Mutating a minibinder against an Actinomycetes DUF4332 domain-containing protein

Target sequence: MSNVDAAVSRSCEMAHVENDLARIKGIGPKHAEVLKSIGVDSVKELRHRNAEKLKEMIETRHGKVIGLSVAECEDWISQAKALDS

Starting binder: SPITDKIVSKIKKIINKIKKKVKKPEDKKKLEKAEKKAEKEPTKKVMLDAIQTMVDIIDEAGLDDELMDEVVEVKVLVKENLP

All structures and outcomes described here were predicted by computation, and none was measured in an experiment.

The first candidate was D59Q+E80M. Binder D59 had formed a salt bridge with target R47, hydrogen-bonded to target H48 and rested against target K44, while binder E80 had paired with target R61. The candidate scored far below the starting design and could not be placed reliably on the target. Removing two acids that faced arginines was the likely cause.

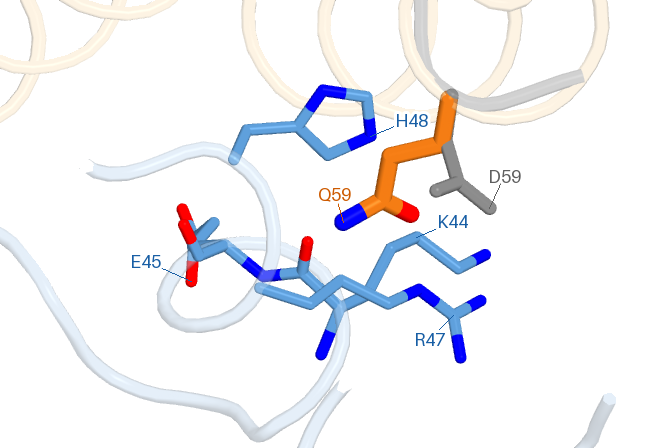
D59Q overlaid on the earlier pose near target K44, R47 and H48, with the old side chain gray, the new one orange and target residues blue. Here and below, any dashes link polar atoms that lie close in one sampled model; the description keeps to bonds found in a majority of the models.

Next came E66D+K75N. Binder E66 had paired with target K53, and K75 had bridged target D41 and E45 while hydrogen-bonding to the backbone of target G39. This was a far poorer predicted binder, with no dependable binding mode. A short, neutral asparagine probably could not replace lysine's network, though the shortened acid may also have mattered.

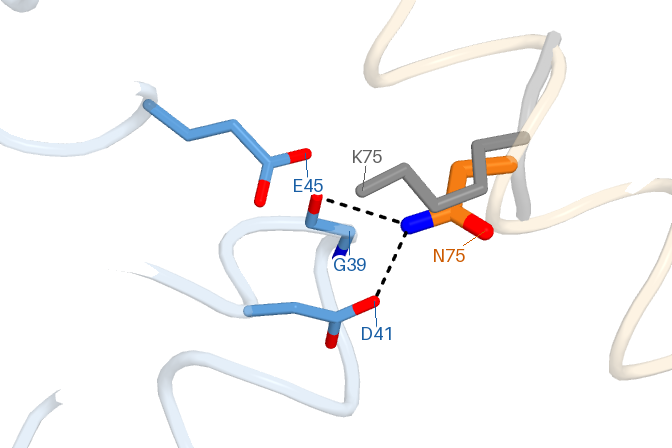
K75N beside target G39, D41 and E45.

V46T+K79R changed a valine with no lasting target contact and a lysine paired with target D41. It scored above the starting design and became the running best. R79 kept the salt bridge and added a hydrogen bond to the backbone of target K36. Arginine's extra donors plausibly explained the gain, although neither mutation was tried alone.

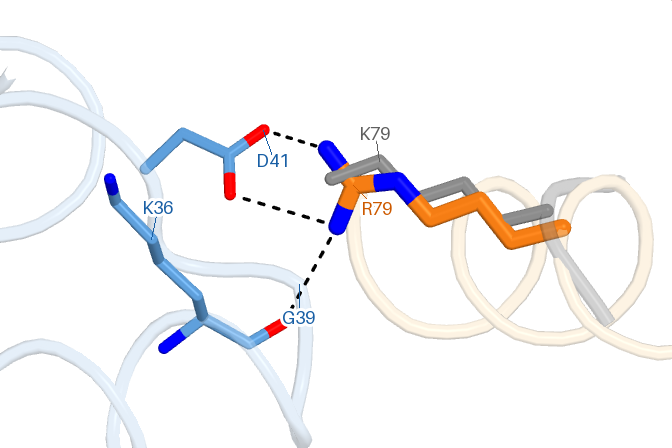
K79R with target K36, G39 and D41.

On that background, D56N+K75V replaced the partner of target K44 and the lysine spanning target D41 and E45. The candidate fell far below the running best, and its placement was uncertain. Neither new side chain was charged, so lost salt bridges offered a likely explanation.

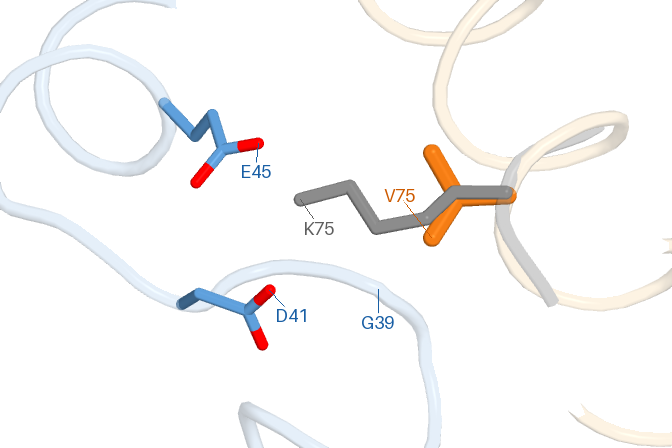
K75V overlaid on the earlier pose near target G39, D41 and E45.

D59S+M68Y altered the acid facing target R47 and a methionine lying against target E45, H48 and R49. It was a much poorer predicted binder. S59 only grazed target K44 and H48, and Y68 engaged just target H48. The tyrosine's hydrogen bond there apparently could not repay the lost salt bridge and broader packing.

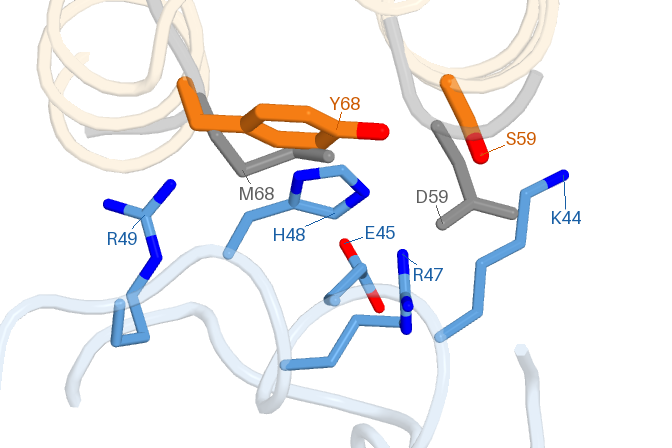
D59S+M68Y among target K44, E45, R47, H48 and R49.

V55A+D59Q trimmed a valine touching target E45 and neutralized the partner of target R47. It scored far below the running best and yielded no trustworthy complex. Both candidates containing D59Q had now behaved alike, which cast suspicion on the missing charge without isolating it.

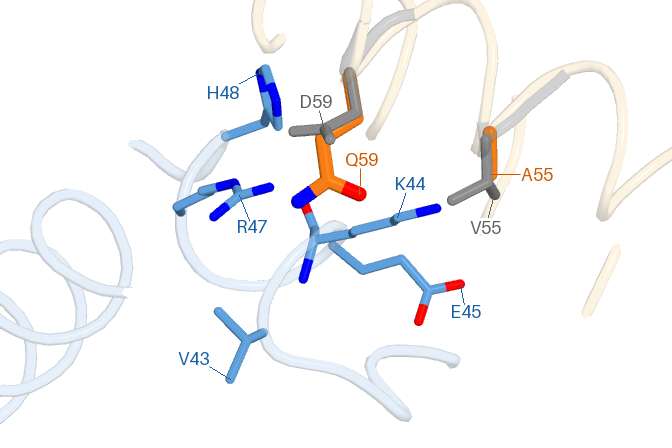
V55A+D59Q overlaid on the earlier pose near target K44, E45, R47 and H48.

In I58V+D59P, the old isoleucine had brushed target H48, and the aspartate had engaged target K44, R47 and H48. The result was a poorer predicted binder. V58 made no persistent contact, while P59 leaned on target K44 and H48 without the salt bridge or hydrogen bond. Those losses probably hurt, and proline may also have strained the binder's third helix.

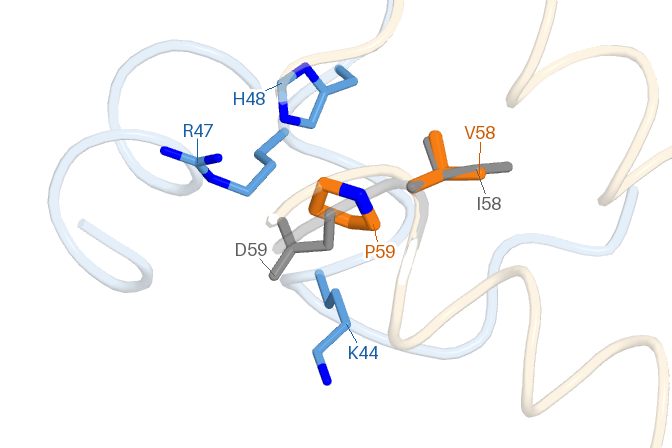
I58V+D59P with target K44, R47 and H48.

V55E+E73F changed the valine against target E45 and a glutamate with no steady partner. It scored far below the running best. F73 found no partner either, but E55 sat close to target E45, and binder M68 and V72 lost contact with that residue. Repulsion between the two acids seemed the likeliest cause.

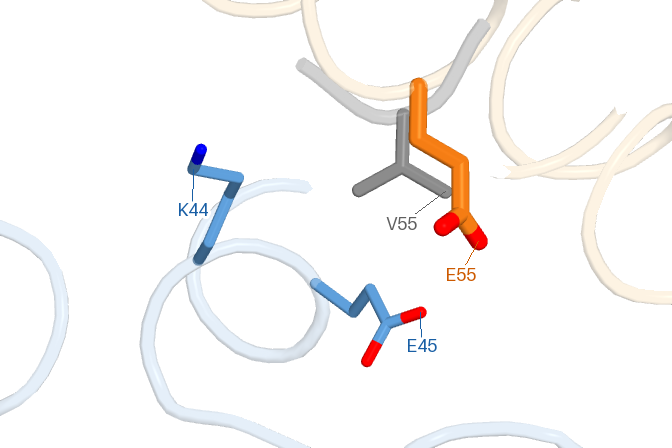
V55E next to target K44 and E45.

D56Q+D59K replaced the acids paired with target K44 and R47. This candidate was a far poorer predicted binder, with no reliable docking arrangement. Besides removing both acids, it brought a positive charge to a positive patch of the target, which presumably repelled it.

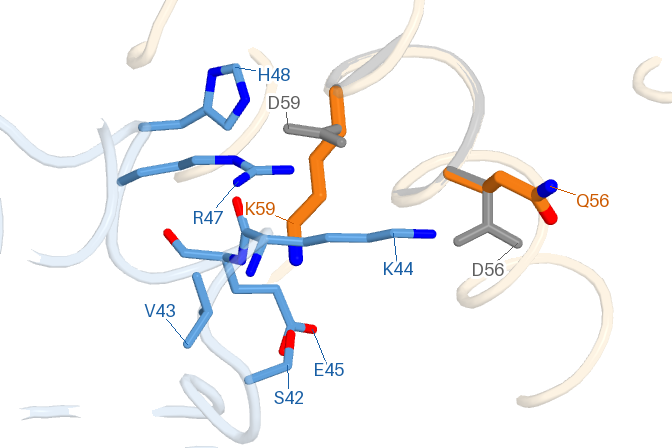
D56Q+D59K overlaid on the earlier pose near target K44, R47 and H48.

V55T alone put a hydroxyl in place of a methyl on the valine touching target E45. It scored below the running best. T55 still met target E45 and also reached target K44, so lost contacts did not explain the result. Partly burying a polar group may have been costly.

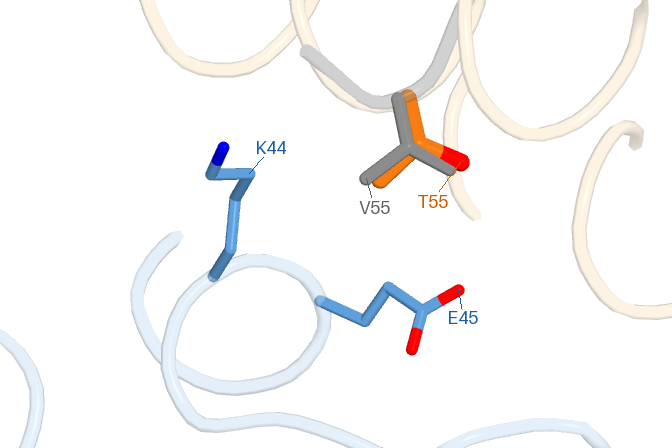
V55T beside target K44 and E45.

D69E lengthened an acid that had formed salt bridges with target R49 and K53. It was a better predicted binder and was carried forward. E69 lay against target R49 with neither bridge, while binder D65 gained packing and a hydrogen bond with target H48. A small rearrangement may have helped, but the contacts gave no clear reason.

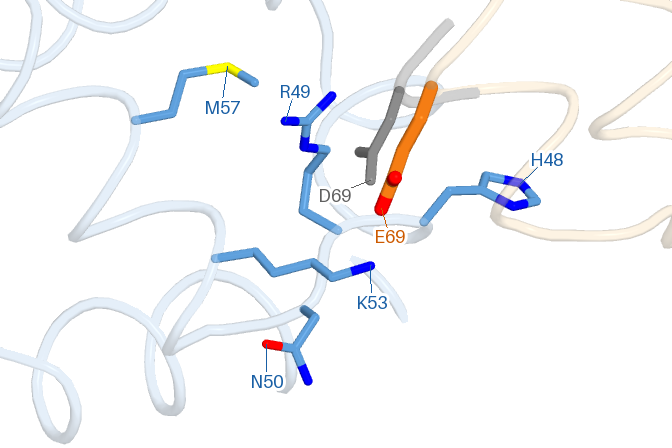
D69E with target H48, R49, K53 and M57.

E73I+E80W replaced one glutamate that skimmed target M57 and another paired with target R61. The candidate scored below the new running best. I73 settled against target M57 and W80 against target R61, suggesting that added nonpolar contact did not make up for the salt bridge.

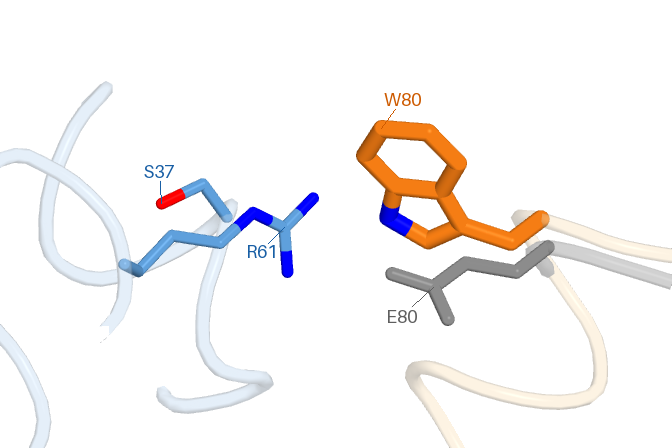
E80W near target S37 and R61.

E69S shortened the side chain resting on target R49. It scored about level with the running best and was not kept. S69 made only glancing contact with target R49 and M57, but binder D65 shifted from target H48 into a salt bridge with target R49, perhaps compensating.

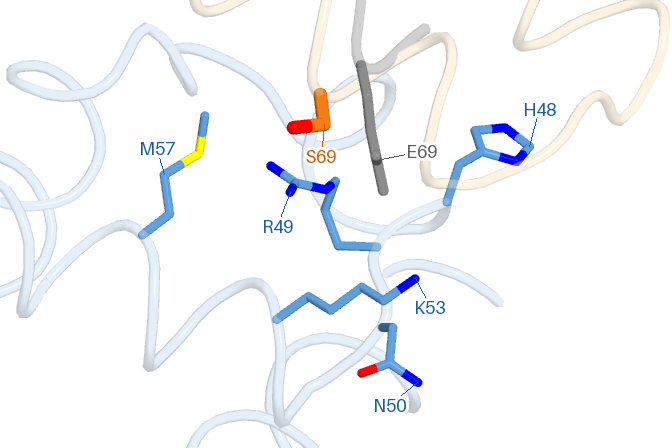
E69S with target H48, R49 and M57.

V72A+E73K changed a valine against target G39 and E45, along with the glutamate skimming target M57. This was a better predicted binder and became the running best. A72 still touched target G39, K73 lay along target M57, and binder D65 paired with target R49. A closer fit against the glycine, lysine's packing on methionine, or both could have been responsible.

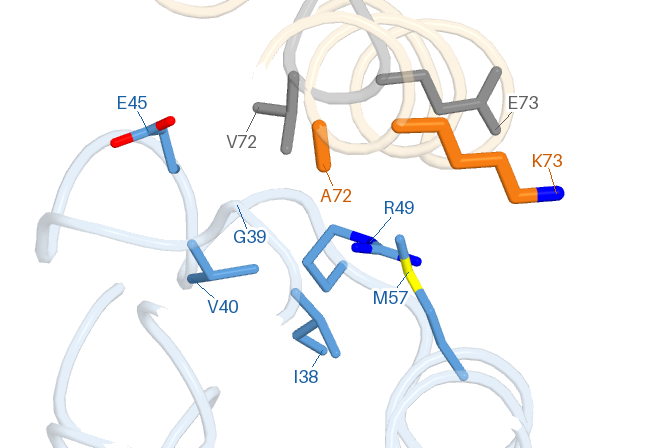
V72A+E73K facing target G39, E45, R49 and M57.

M68L+A72M altered the methionine spanning target E45, H48 and R49 and the alanine on target G39. It scored below the running best, although L68 kept the same partners, M72 added target E45, and binder E69 paired with target R49. The contacts did not account for this; crowding at 72 or leucine's branched shape might have.

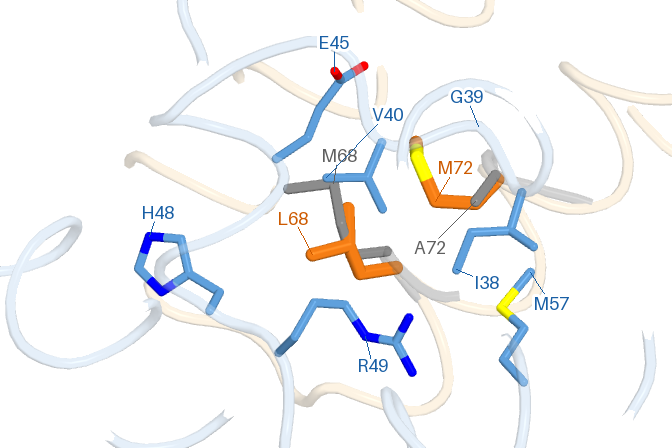
M68L+A72M among target G39, E45, H48 and R49.

D56Y+L63Y replaced the partner of target K44 and a loop leucine that grazed target H48. It was a comparable predicted binder, and the running best stood. Y56 had no stable contact and Y63 stayed peripheral, but binder D59 took up a salt bridge with target K44. D56 thus looked dispensable, hinting that K75V and D59K had driven the earlier drops when D56 was also mutated.

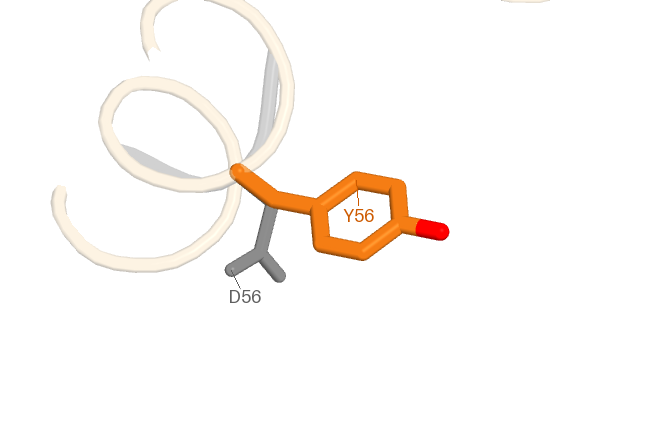
D56Y, with the old binder overlaid on the new pose.

V76D+E80D changed a valine against target I38 and the glutamate paired with target R61. It was a poorer predicted binder. Both aspartates formed salt bridges with target R61, but position 76 no longer packed against target I38. That hydrophobic contact was probably worth more than another charge pair.

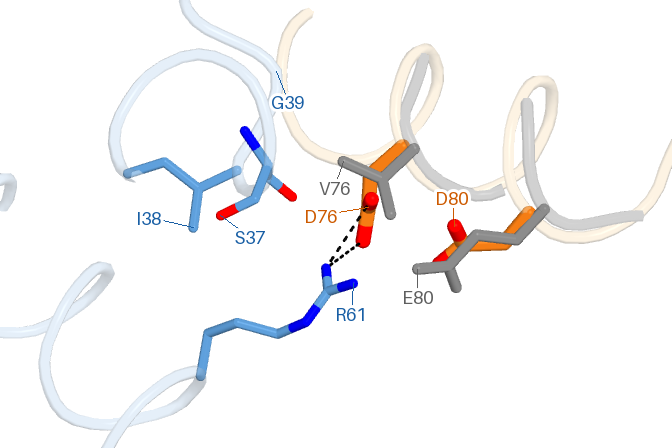
V76D+E80D near target I38 and R61.

L63V shortened the loop residue that lightly touched target H48. It scored about the same as the running best and was set aside. V63 made equally faint contact, consistent with a tolerant position at the rim.

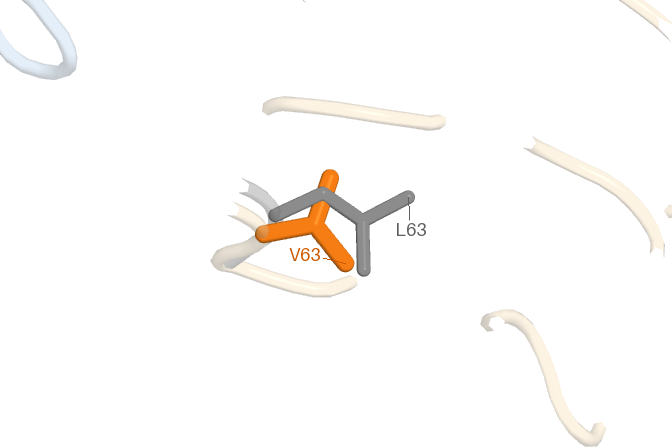
L63V on the binder.

A72S added a hydroxyl to the alanine on target G39. It too scored level with the running best and was not adopted. S72 hydrogen-bonded to the backbone of target G39, and binder E69 paired with target R49. The cost of stripping water from these polar groups may have cancelled the benefit.

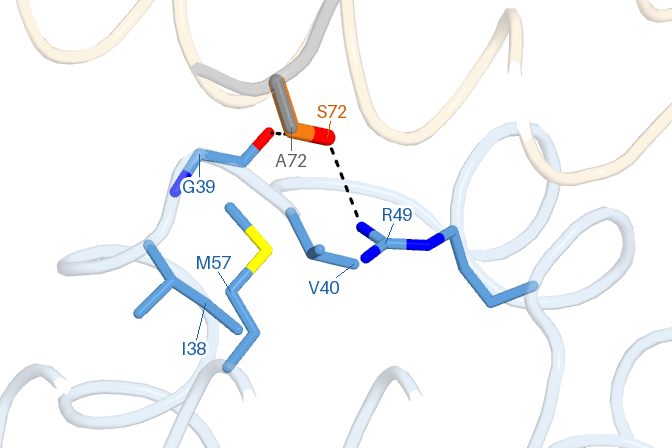
A72S with target I38, G39 and R49.

The best design overall carried V46T+D69E+V72A+E73K+K79R. It was a far better predicted binder than the starting design, and its interface was modelled with confidence.

Final binder: SPITDKIVSKIKKIINKIKKKVKKPEDKKKLEKAEKKAEKEPTKKTMLDAIQTMVDIIDEAGLDDELMEEVAKVKVLVRENLP

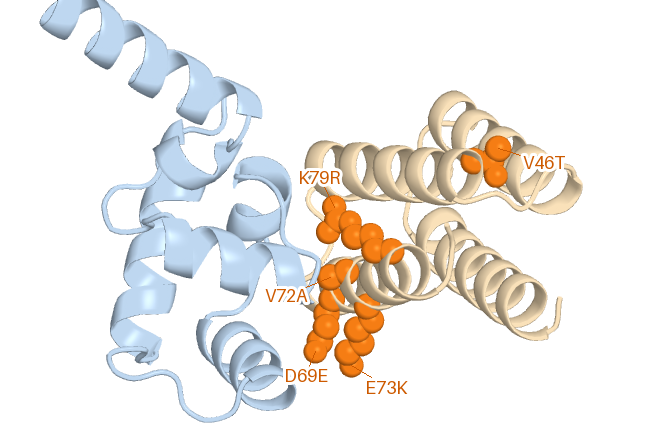
The final complex, with the target pale blue, the binder pale orange and the mutated side chains as orange spheres.

The predictions favored matching the target's charges along the binder's third and fourth helices. That meant aspartate at 59 for target R47 and H48, lysine at 75 for target D41, E45 and the G39 backbone, arginine at 79 for target D41 and the K36 backbone, and an acid at 80 for target R61. These preferences were inferred from paired mutations. Single mutations favored glutamate over aspartate at 69, where serine did about as well as glutamate, and valine over threonine at 55.

Between the charges, the favored packing came from methionine at 68 across target E45, H48 and R49, a small alanine or serine at 72 against target G39, lysine at 73 along target M57, and valine at 76 on target I38. Binder positions 56 and 63 appeared tolerant. The predictions argued against removing the charge at 59 or 75, placing an acid at 55 beside target E45, giving up the hydrophobic contact at 76, or assuming that added contacts alone would improve a design.